# Mutations in a minibinder against the Obg domain of GTPase Obg

The target was the Obg domain of the GTPase Obg from Bifidobacterium longum.

Target sequence: SDFVDRVTVHVKGGDGGNGSAGIRREKYKPLAGPNGGNGGDGGSVVFVADRNATSLLDYRFMPHRVAGSGTMGLGDNKDGSKGEDLILPVPCGTVVFEARGEQGKAKHPGAQLADLRHEGDRCVVAQGGAGGLGNIALANKTRRAPGFALLGELGEERDVILELKSI

Starting binder sequence: SLEEEHERLAEEAMQLQIEIFKASEGGEEQFKQQVTPQYSWEDAGPPLEPNEELVARKRRRLVEVKKRLKEVIPLKAEEEERERRQ

Structure prediction before any mutation:
């Protein structure tokens, strides 16, 4: 068979958005209270077996795949939006491995992460980062209007190897 | 109680993130972007010497604290609703 049978894909989940420390200020009023919402979660990178996918060739030509990041929390208690998951089709029968080896050099399969045999089988290969907390989420009876919010988490970044065995 | 746990965790999280800023090159700029102007960088403590291992430990703890906070917040809300209905 002339199918492309092995390819390394560089995957990154989206970053979580930062929380907001927004405090409503009006020119004629003193500080009212916290109004900063949470950051949105980043999306994850997911391979899905799809009967309409016939080869791994697209991943050879475009090997970098990044899910959408979450956005920063907003004022008026509005949370940031979640980043979109990146759903990537592969042929049924594709096996997913960790990629082992030094950065910048050819990599080889490590541990098997999944065997995507049947349509709909899926594997999350890079988790999105969690959104940060806004100052509304942090407020309590001791600190009713924190001037502080928490950062979002970075998305997971790794290399994986896809391998397709033809019959 | 859940209120007391939330308060402890929120304070720990804020303290950890400030300490990470203080121990990081460029931390003052991050602080100014993330904190309202009324909260002073100088009042948050002196700069710390950069220490990658210490920062990494604080970041791991901060991730754990943020995760627990996200669990506690809805549980606290459920408890408050249950008490209101009684």
């Amino acid at each position: 068979s002339d199918f492309v049978d092995r390819v390394t894909v560089h995957v990154k989940g989206g970053d979580g958005g930062n929380g907001s420390a927004g405090i409503r200020r009006e020119k004629y009023k003193p500080l009212a209270g916290p109004n900063g919402g949470n950051g949105g979660d980043g999306g994850s990178v997911v391979f899905v077996a799809d009967r309409n996918a016939t080869s791994l060739l697209d991943y050879r030509f475009m090997p970098h795949r990044v899910a959408g990041s979450g956005t920063m929390g907003l004022g008026d208690n509005k949370d940031g939006s979640k980043g979109e998951d990146l759903i990537l089709p592969v042929p049924c029968g594709t096996v997913v491995f960790e990629a082992r080896g030094e950065q910048g050099k050819a990599k080889h399969p490590g541990a098997q992460l999944a065997d995507l045999r049947h349509e709909g089988d899926r594997c999350v290969v890079a988790q999105g980062g969690a959104g940060g907390l806004g100052n509304i989420a942090l407020a309590n009876k001791t600190r009713r209007a924190p001037g502080f919010a928490l950062l979002g988490e970075l998305g997971e970044e790794r290399d994986v190897i896809l391998e397709l065995k033809s019959i | 109680s859940l209120e007391e746990e939330h308060e402890r965790l929120a304070e720990e999280a804020m303290q950890l993130q400030i300490e990470i800023f203080k121990a990081s090159e460029g931390g003052e700029e991050q602080f100014k972007q993330q904190v309202t102007p009324q909260y002073s960088w100088e009042d948050a403590g002196p700069p710390l010497e950069p220490n990658e291992e210490l920062v990494a430990r604080k970041r791991r703890r901060l991730v754990e604290v943020k995760k627990r906070l996200k669990e506690v917040i809805p549980l606290k809300a459920e408890e408050e609703e249950r008490e209101r209905r009684q």

All structures and effects were computed rather than measured, each effect by comparing predicted interfaces.

1. A10V+K67R was predicted to strengthen binding, and this variant became the parent sequence. In the binder's first helix, Ala10 had rested against target Leu138, whereas Val10 reached both Leu138 and Phe148, although binder Met14, Gln17 and Ile18 lost contacts with that patch. Position 67, in the third helix, made no lasting contact as lysine or arginine. Better filling of the hydrophobic patch was a plausible cause, but the mutations were not tested separately.

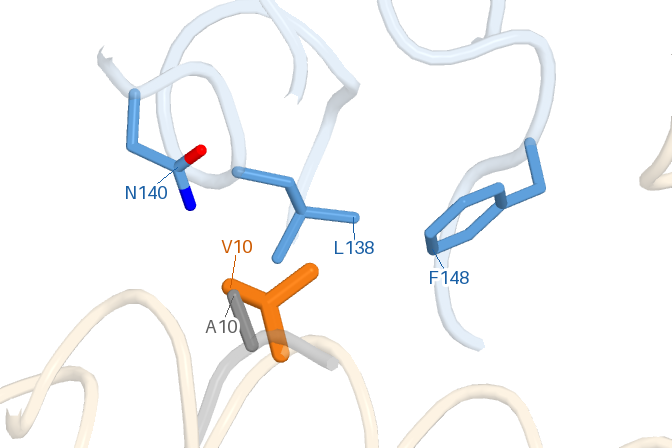
A10V, with the old side chain in gray, the new one in orange, and target Leu138, Asn140 and Phe148 in blue. Each close-up shows one of several predicted models, with close polar atoms joined by dashes; the text follows the consensus of the predictions, so the two can differ.

2. The predicted effect of E11K+V63H was negative, and the parent sequence was kept. Binder Glu11, in the first helix, had formed a salt bridge with target Arg143, while Lys11 found no stable partner. In the third helix, His63 preserved the valine's contact with target Glu153 and added a hydrogen bond. Placing a positive charge near the arginine may have been costly, though the histidine could also have contributed.

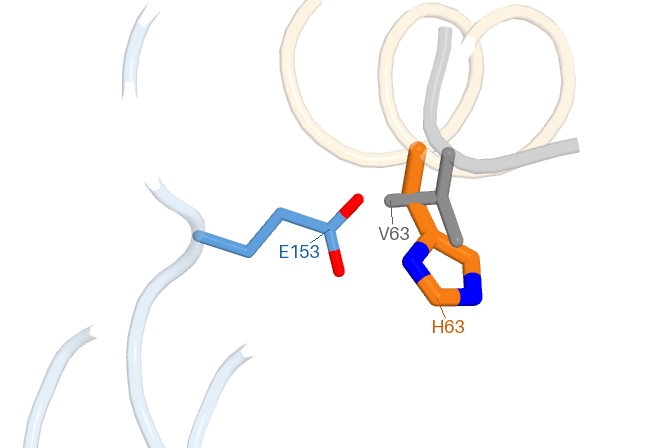
V63H beside target Glu153.

3. T36G+I73L was computed to be unfavorable and was set aside. In the binder's loop, Gly36 retained the backbone hydrogen bond to target Gly147 but lost the packing that threonine had supplied. Leu73, in the third helix, met target Ala137 as isoleucine had. Lost packing and a more flexible loop offered one explanation, without excluding a cost from the leucine.

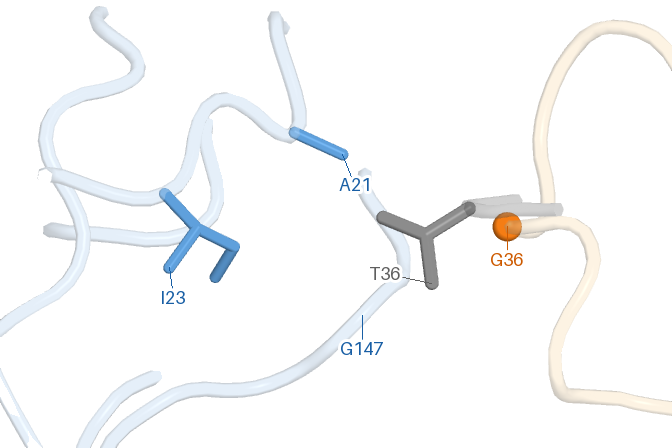
T36G with target Ala21, Ile23 and Gly147.

4. Q30N+V35H left predicted binding about the same and was not retained. Gln30, in the binder's second helix, had only grazed target Leu151, and Val35, in the loop, had lain at the edge of target Gly147 and Phe148. Neither replacement engaged the target consistently. Exchanging such marginal contacts apparently mattered little, even though binder Phe21 and Gln34 also lost interactions.

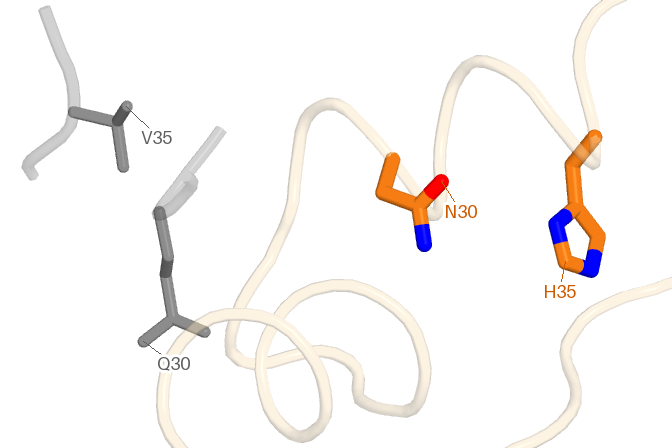
Q30N+V35H, with the old binder superimposed on the new pose and no target residue near enough to be drawn.

5. H6T+K76W was expected to hurt binding, so the parent sequence stood. His6, in the binder's first helix, had lain against target Leu138 and Asn140, with hydrogen bonds to Asn140 and the Ala137 backbone. Thr6 gave these up and merely brushed target Arg143. In the third helix, Trp76 leaned on target Asn140, where lysine had only skimmed Ala139. Threonine was probably too short to replace the histidine ring, although its effect was not isolated.

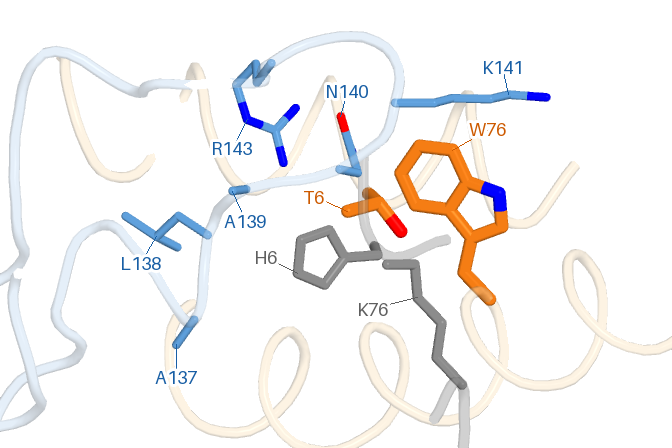
H6T+K76W with target Ala137, Leu138, Ala139, Asn140, Lys141 and Arg143.

6. E3T+V10Y was computed to be neutral and was not carried forward. In the binder's first helix, Thr3 lost the glutamate's hydrogen bond to the backbone of target Lys141. Tyr10 kept the valine's partners, extended to target Arg143 and Pro146, and hydrogen-bonded to the Gly147 backbone. Binder His6 meanwhile stopped packing against target Leu138 and moved its backbone bond from Ala137 to Leu138. An aromatic ring seemed to fit at position 10, with gains and losses perhaps cancelling.

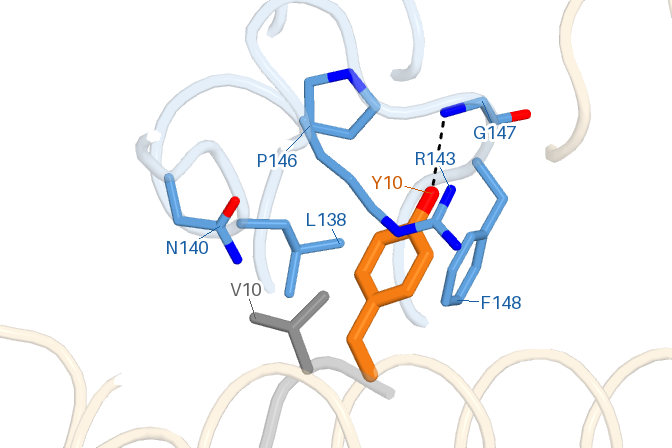
V10Y among target Leu138, Asn140, Arg143, Pro146, Gly147 and Phe148.

7. H6Q was predicted to weaken binding and was dropped. Binder Gln6 still engaged target Asn140, but it bonded to the backbone of Leu138 instead of Ala137 and lost the ring's packing against Leu138. Together with trial 5, this suggested that histidine's flat, polar ring suited the site. The contacts were an incomplete explanation, however, since similar losses had carried no net penalty in trial 6.

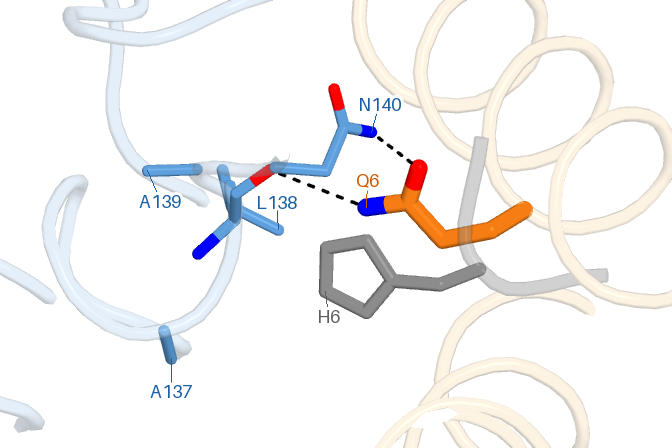
H6Q with target Ala137, Leu138, Ala139 and Asn140.

8. F21I+Q34Y had little predicted effect, leaving the parent sequence in place. Ile21, in the binder's first helix, covered target Leu151 as phenylalanine had. In the second helix, Tyr34 maintained the glutamine's contacts with target Asn18 and Leu151 and its main-chain bond to Ala149, but lost side-chain hydrogen bonds to the Gly19 and Ala149 backbones. The surviving interactions appeared sufficient.

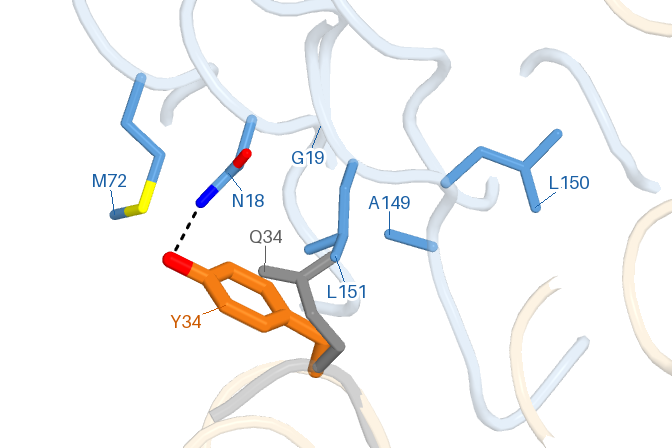
Q34Y with target Asn18, Gly19, Met72, Ala149, Leu150 and Leu151.

9. For T36V, the computed effect was negligible, and the mutation was not kept. Val36 in the binder's loop reproduced both the backbone hydrogen bond and the packing with target Gly147. Valine resembles threonine in shape but lacks its hydroxyl. Read alongside the glycine of trial 3, this implied that a small branched side chain mattered more here than polarity.

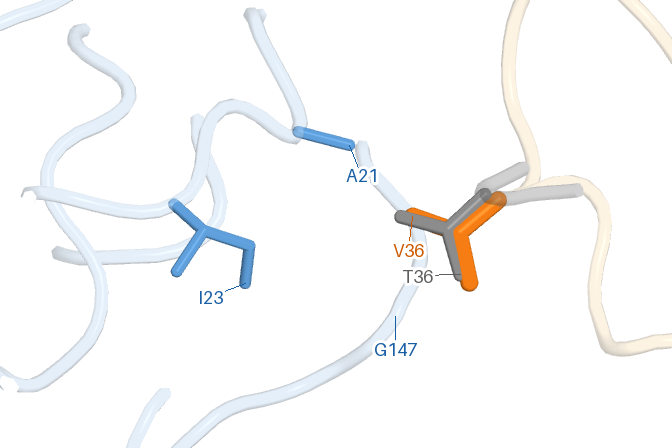
T36V with target Ala21, Ile23 and Gly147.

10. E11Y was expected neither to help nor to hurt, and the parent sequence was unchanged. Binder Tyr11 made only a glancing contact with target Arg143 in place of the glutamate's salt bridge, while binder Gln17 and Val35 replaced Val10 against target Phe148. The salt bridge therefore seemed dispensable, and its loss alone was unlikely to explain trial 2.

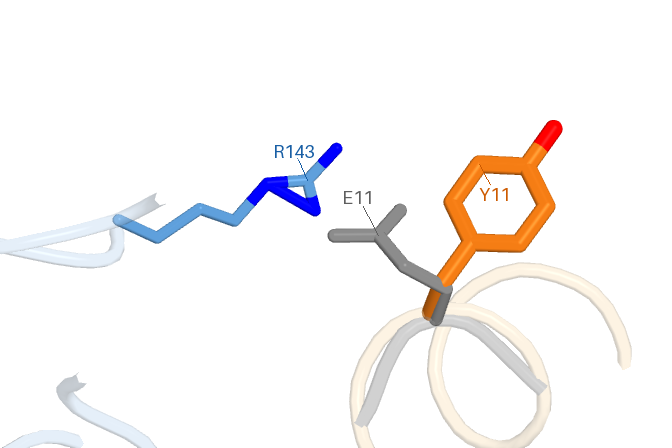
E11Y beside target Arg143.

11. Q34N made no appreciable difference to predicted binding and was not adopted. The shorter Asn34 of the binder kept its hydrogen bonds to the backbone of target Ala149 but no longer reached Asn18, Gly19 or Leu151. Glutamine, tyrosine and asparagine all supported the main-chain bond to target Ala149, which may explain the tolerance of this position.

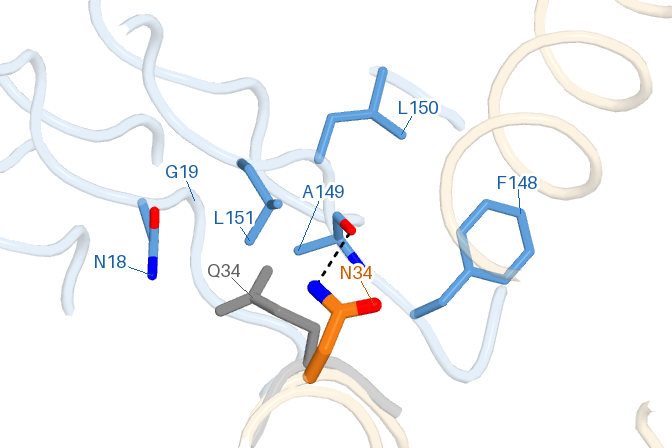
Q34N with target Asn18, Gly19, Phe148, Ala149, Leu150 and Leu151.

12. M14I was computed to be strongly unfavorable and was rejected. Met14, in the binder's first helix, had lain against target Phe148, and Ile14 touched both Phe148 and Arg143. Other binder residues also gained contact with target Phe148, but binder Glu3 and His6 lost hydrogen bonds to target Lys141 and Asn140, respectively. The local contacts did not explain so large a penalty. Possibly the branched isoleucine seated the helix less well than the flexible methionine.

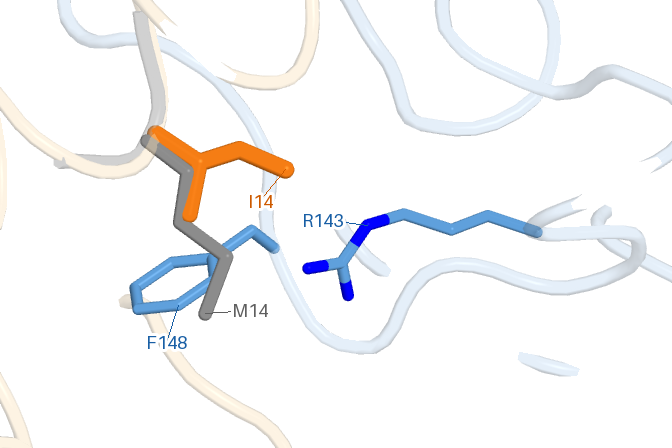
M14I with target Arg143 and Phe148.

13. The predicted effect of Q30W+V63K was neutral, and neither mutation was retained. Binder Trp30 made no persistent contact, where glutamine had lightly touched target Leu151. Binder Lys63 lay against target Glu153 as valine had, without forming a salt bridge despite the complementary charge. Neither added bulk nor added charge appeared useful without a new interaction.

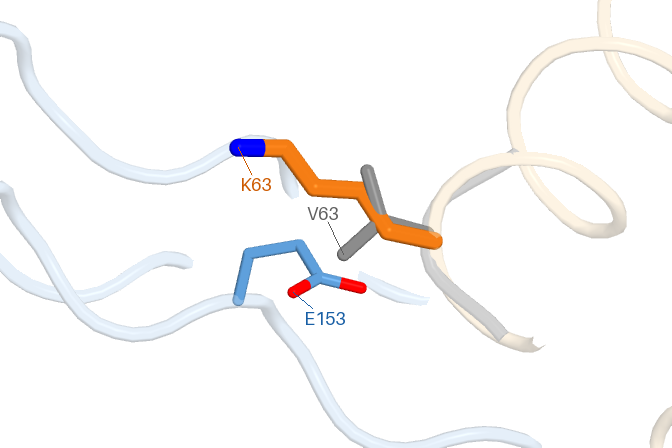
V63K beside target Glu153.

14. V10F+K66Y was predicted to weaken binding greatly and was discarded. Binder Phe10 added target Arg143 and Pro146 to the valine's contacts. In the third helix, Tyr66 spread across target Gly131, Gly132 and Leu133 and bonded to the Gly131 backbone, but lost the lysine's salt bridge with Glu153 and hydrogen bond to the Leu151 backbone. Binder His6 also lost interactions. Because a ring at position 10 had been tolerated in trial 6, the bulky Tyr66 was the likelier cause, though this remained an inference.

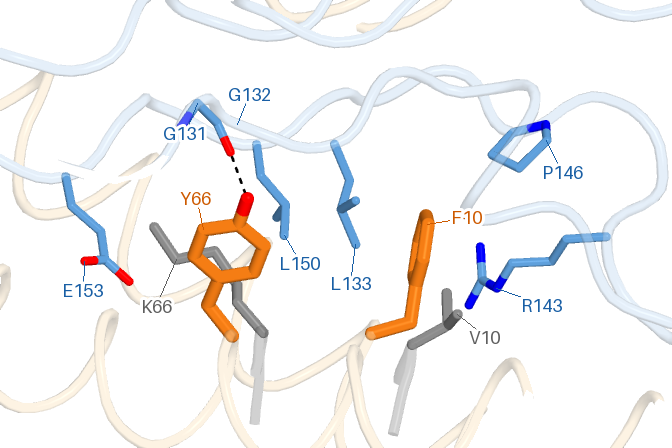
V10F+K66Y with target Gly131, Gly132, Leu133, Arg143, Pro146, Leu150 and Glu153.

15. V35Y had a slightly positive predicted effect and entered the parent sequence. Val35 in the binder's loop had scarcely reached target Gly147 and Phe148, whereas Tyr35 settled against Phe148. Nearby, binder Thr36 gained a hydrogen bond to the target Gly147 backbone, and binder Tyr39 gained one to target Arg143. Contact between the aromatic rings may have steadied the loop, a contact that the smaller, more polar histidine had not made in trial 4.

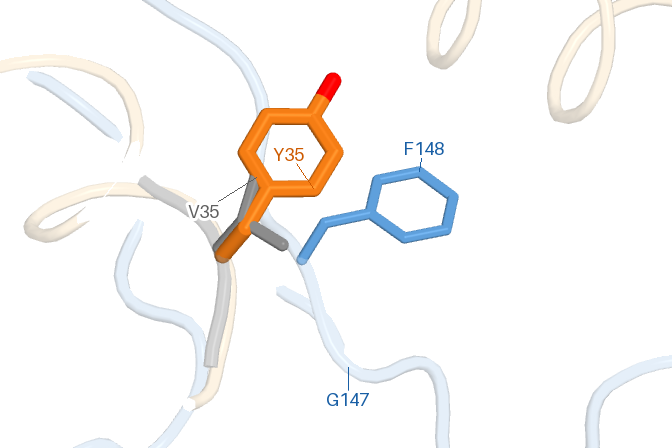
V35Y with target Gly147 and Phe148.

16. E3S+Q17W was expected to hurt binding severely, and the parent sequence was retained. Binder Ser3 lost the glutamate's hold on target Lys141. Further along the first helix, Gln17 had hydrogen-bonded to the backbones of target Ala149 and Leu151, while Trp17 lay against Leu150 and Leu151 and made neither bond. Binder Val10 and Phe21 also lost hydrophobic contacts. Since Glu3 had been replaced without net cost in trial 6, exchanging the glutamine's amide for a large ring probably mattered more, although it was not tested alone.

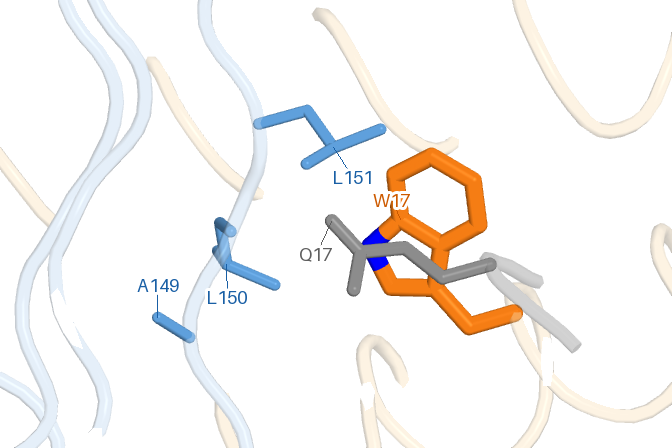
Q17W with target Ala149, Leu150 and Leu151.

17. Q33E+K66Q was computed to be favorable, and both mutations joined the parent sequence. In the binder's second helix, Glu33 lost the glutamine's faint contact with target Ile23. Binder Gln66 kept the lysine's packing against target Leu150 and its bond to the Leu151 backbone, left Glu153, and added a bond to the Leu133 backbone. Binder Arg67 now formed a salt bridge with target Glu153, and binder Arg59 and Leu62 reached target Leu154 and Leu151, respectively. An amide linking separate stretches of backbone plausibly suited this site, but a contribution from Glu33 could not be excluded.

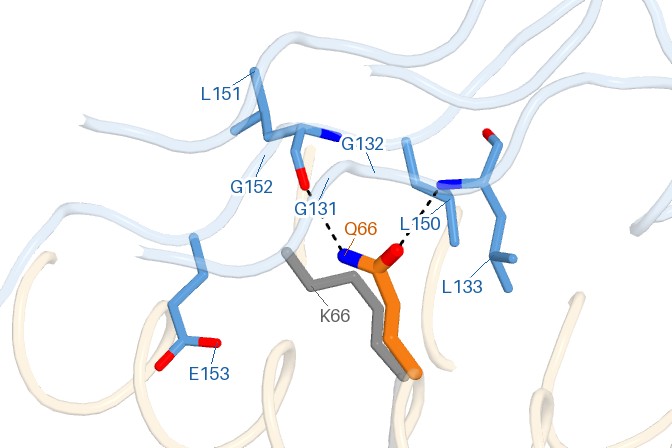
K66Q with target Gly131, Gly132, Leu133, Leu150, Leu151, Gly152 and Glu153.

18. K76Y left predicted binding essentially unchanged and was not kept. Binder Lys76 had only skirted target Ala139 and Asn140, whereas Tyr76 rested on Asn140 and hydrogen-bonded to the Lys141 backbone. Binder Glu7 rearranged at the same time and lost its contacts with target Thr142, so the tyrosine seemed to redistribute interactions without a net gain.

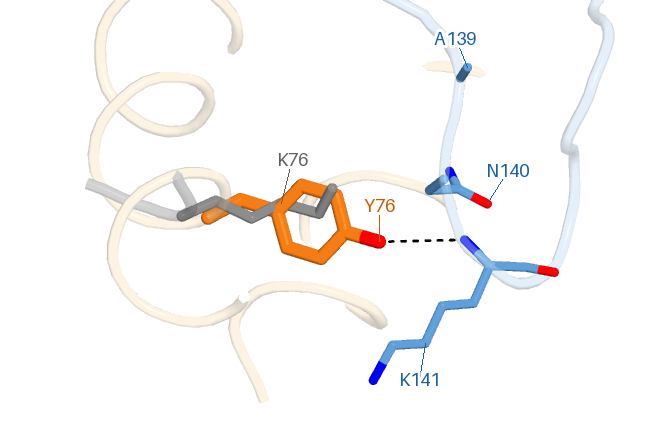
K76Y with target Ala139, Asn140 and Lys141.

The best design overall was that of trial 17, which carried A10V+Q33E+V35Y+K66Q+K67R. It was predicted to bind far better than the starting sequence, and its interface was modelled with confidence.

Final binder sequence: SLEEEHERLVEEAMQLQIEIFKASEGGEEQFKEQYTPQYSWEDAGPPLEPNEELVARKRRRLVEVQRRLKEVIPLKAEEEERERRQ

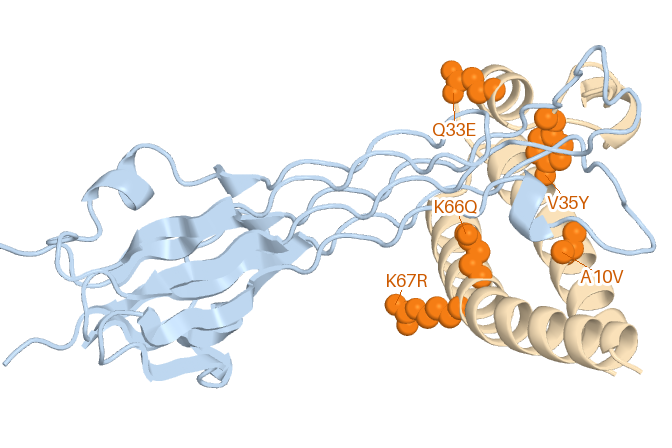
The whole final complex, with the target in pale blue, the binder in pale orange, and the side chains of A10V+Q33E+V35Y+K66Q+K67R as orange spheres.

Overall, the predictions favored a binder that covered target Leu138, Phe148, Leu150 and Leu151 while hydrogen-bonding to the exposed backbone around them. In the binder's first helix, this meant a polar ring at His6, a hydrophobic side chain such as Val10, an unbranched one at Met14 and an amide at Gln17. In its loop, they favored an aromatic Tyr35 and a small branched residue at position 36. In its third helix, they favored the amide of Gln66, with Arg67 pairing with target Glu153. The preferences at binder positions 6, 14 and 35 rested on single mutations, and the others depended on paired ones.

Binder positions 21, 30 and 34 tolerated the replacements tried, and the Glu11 salt bridge appeared optional. The predictions argued against replacing His6 or placing isoleucine at position 14 and, less directly, against lysine at 11, glycine at 36 and large rings at 17 or 66. At those last two positions, they favored side chains that preserved hydrogen bonds to the backbone of target Leu151 over bulkier ones that touched more of the surface.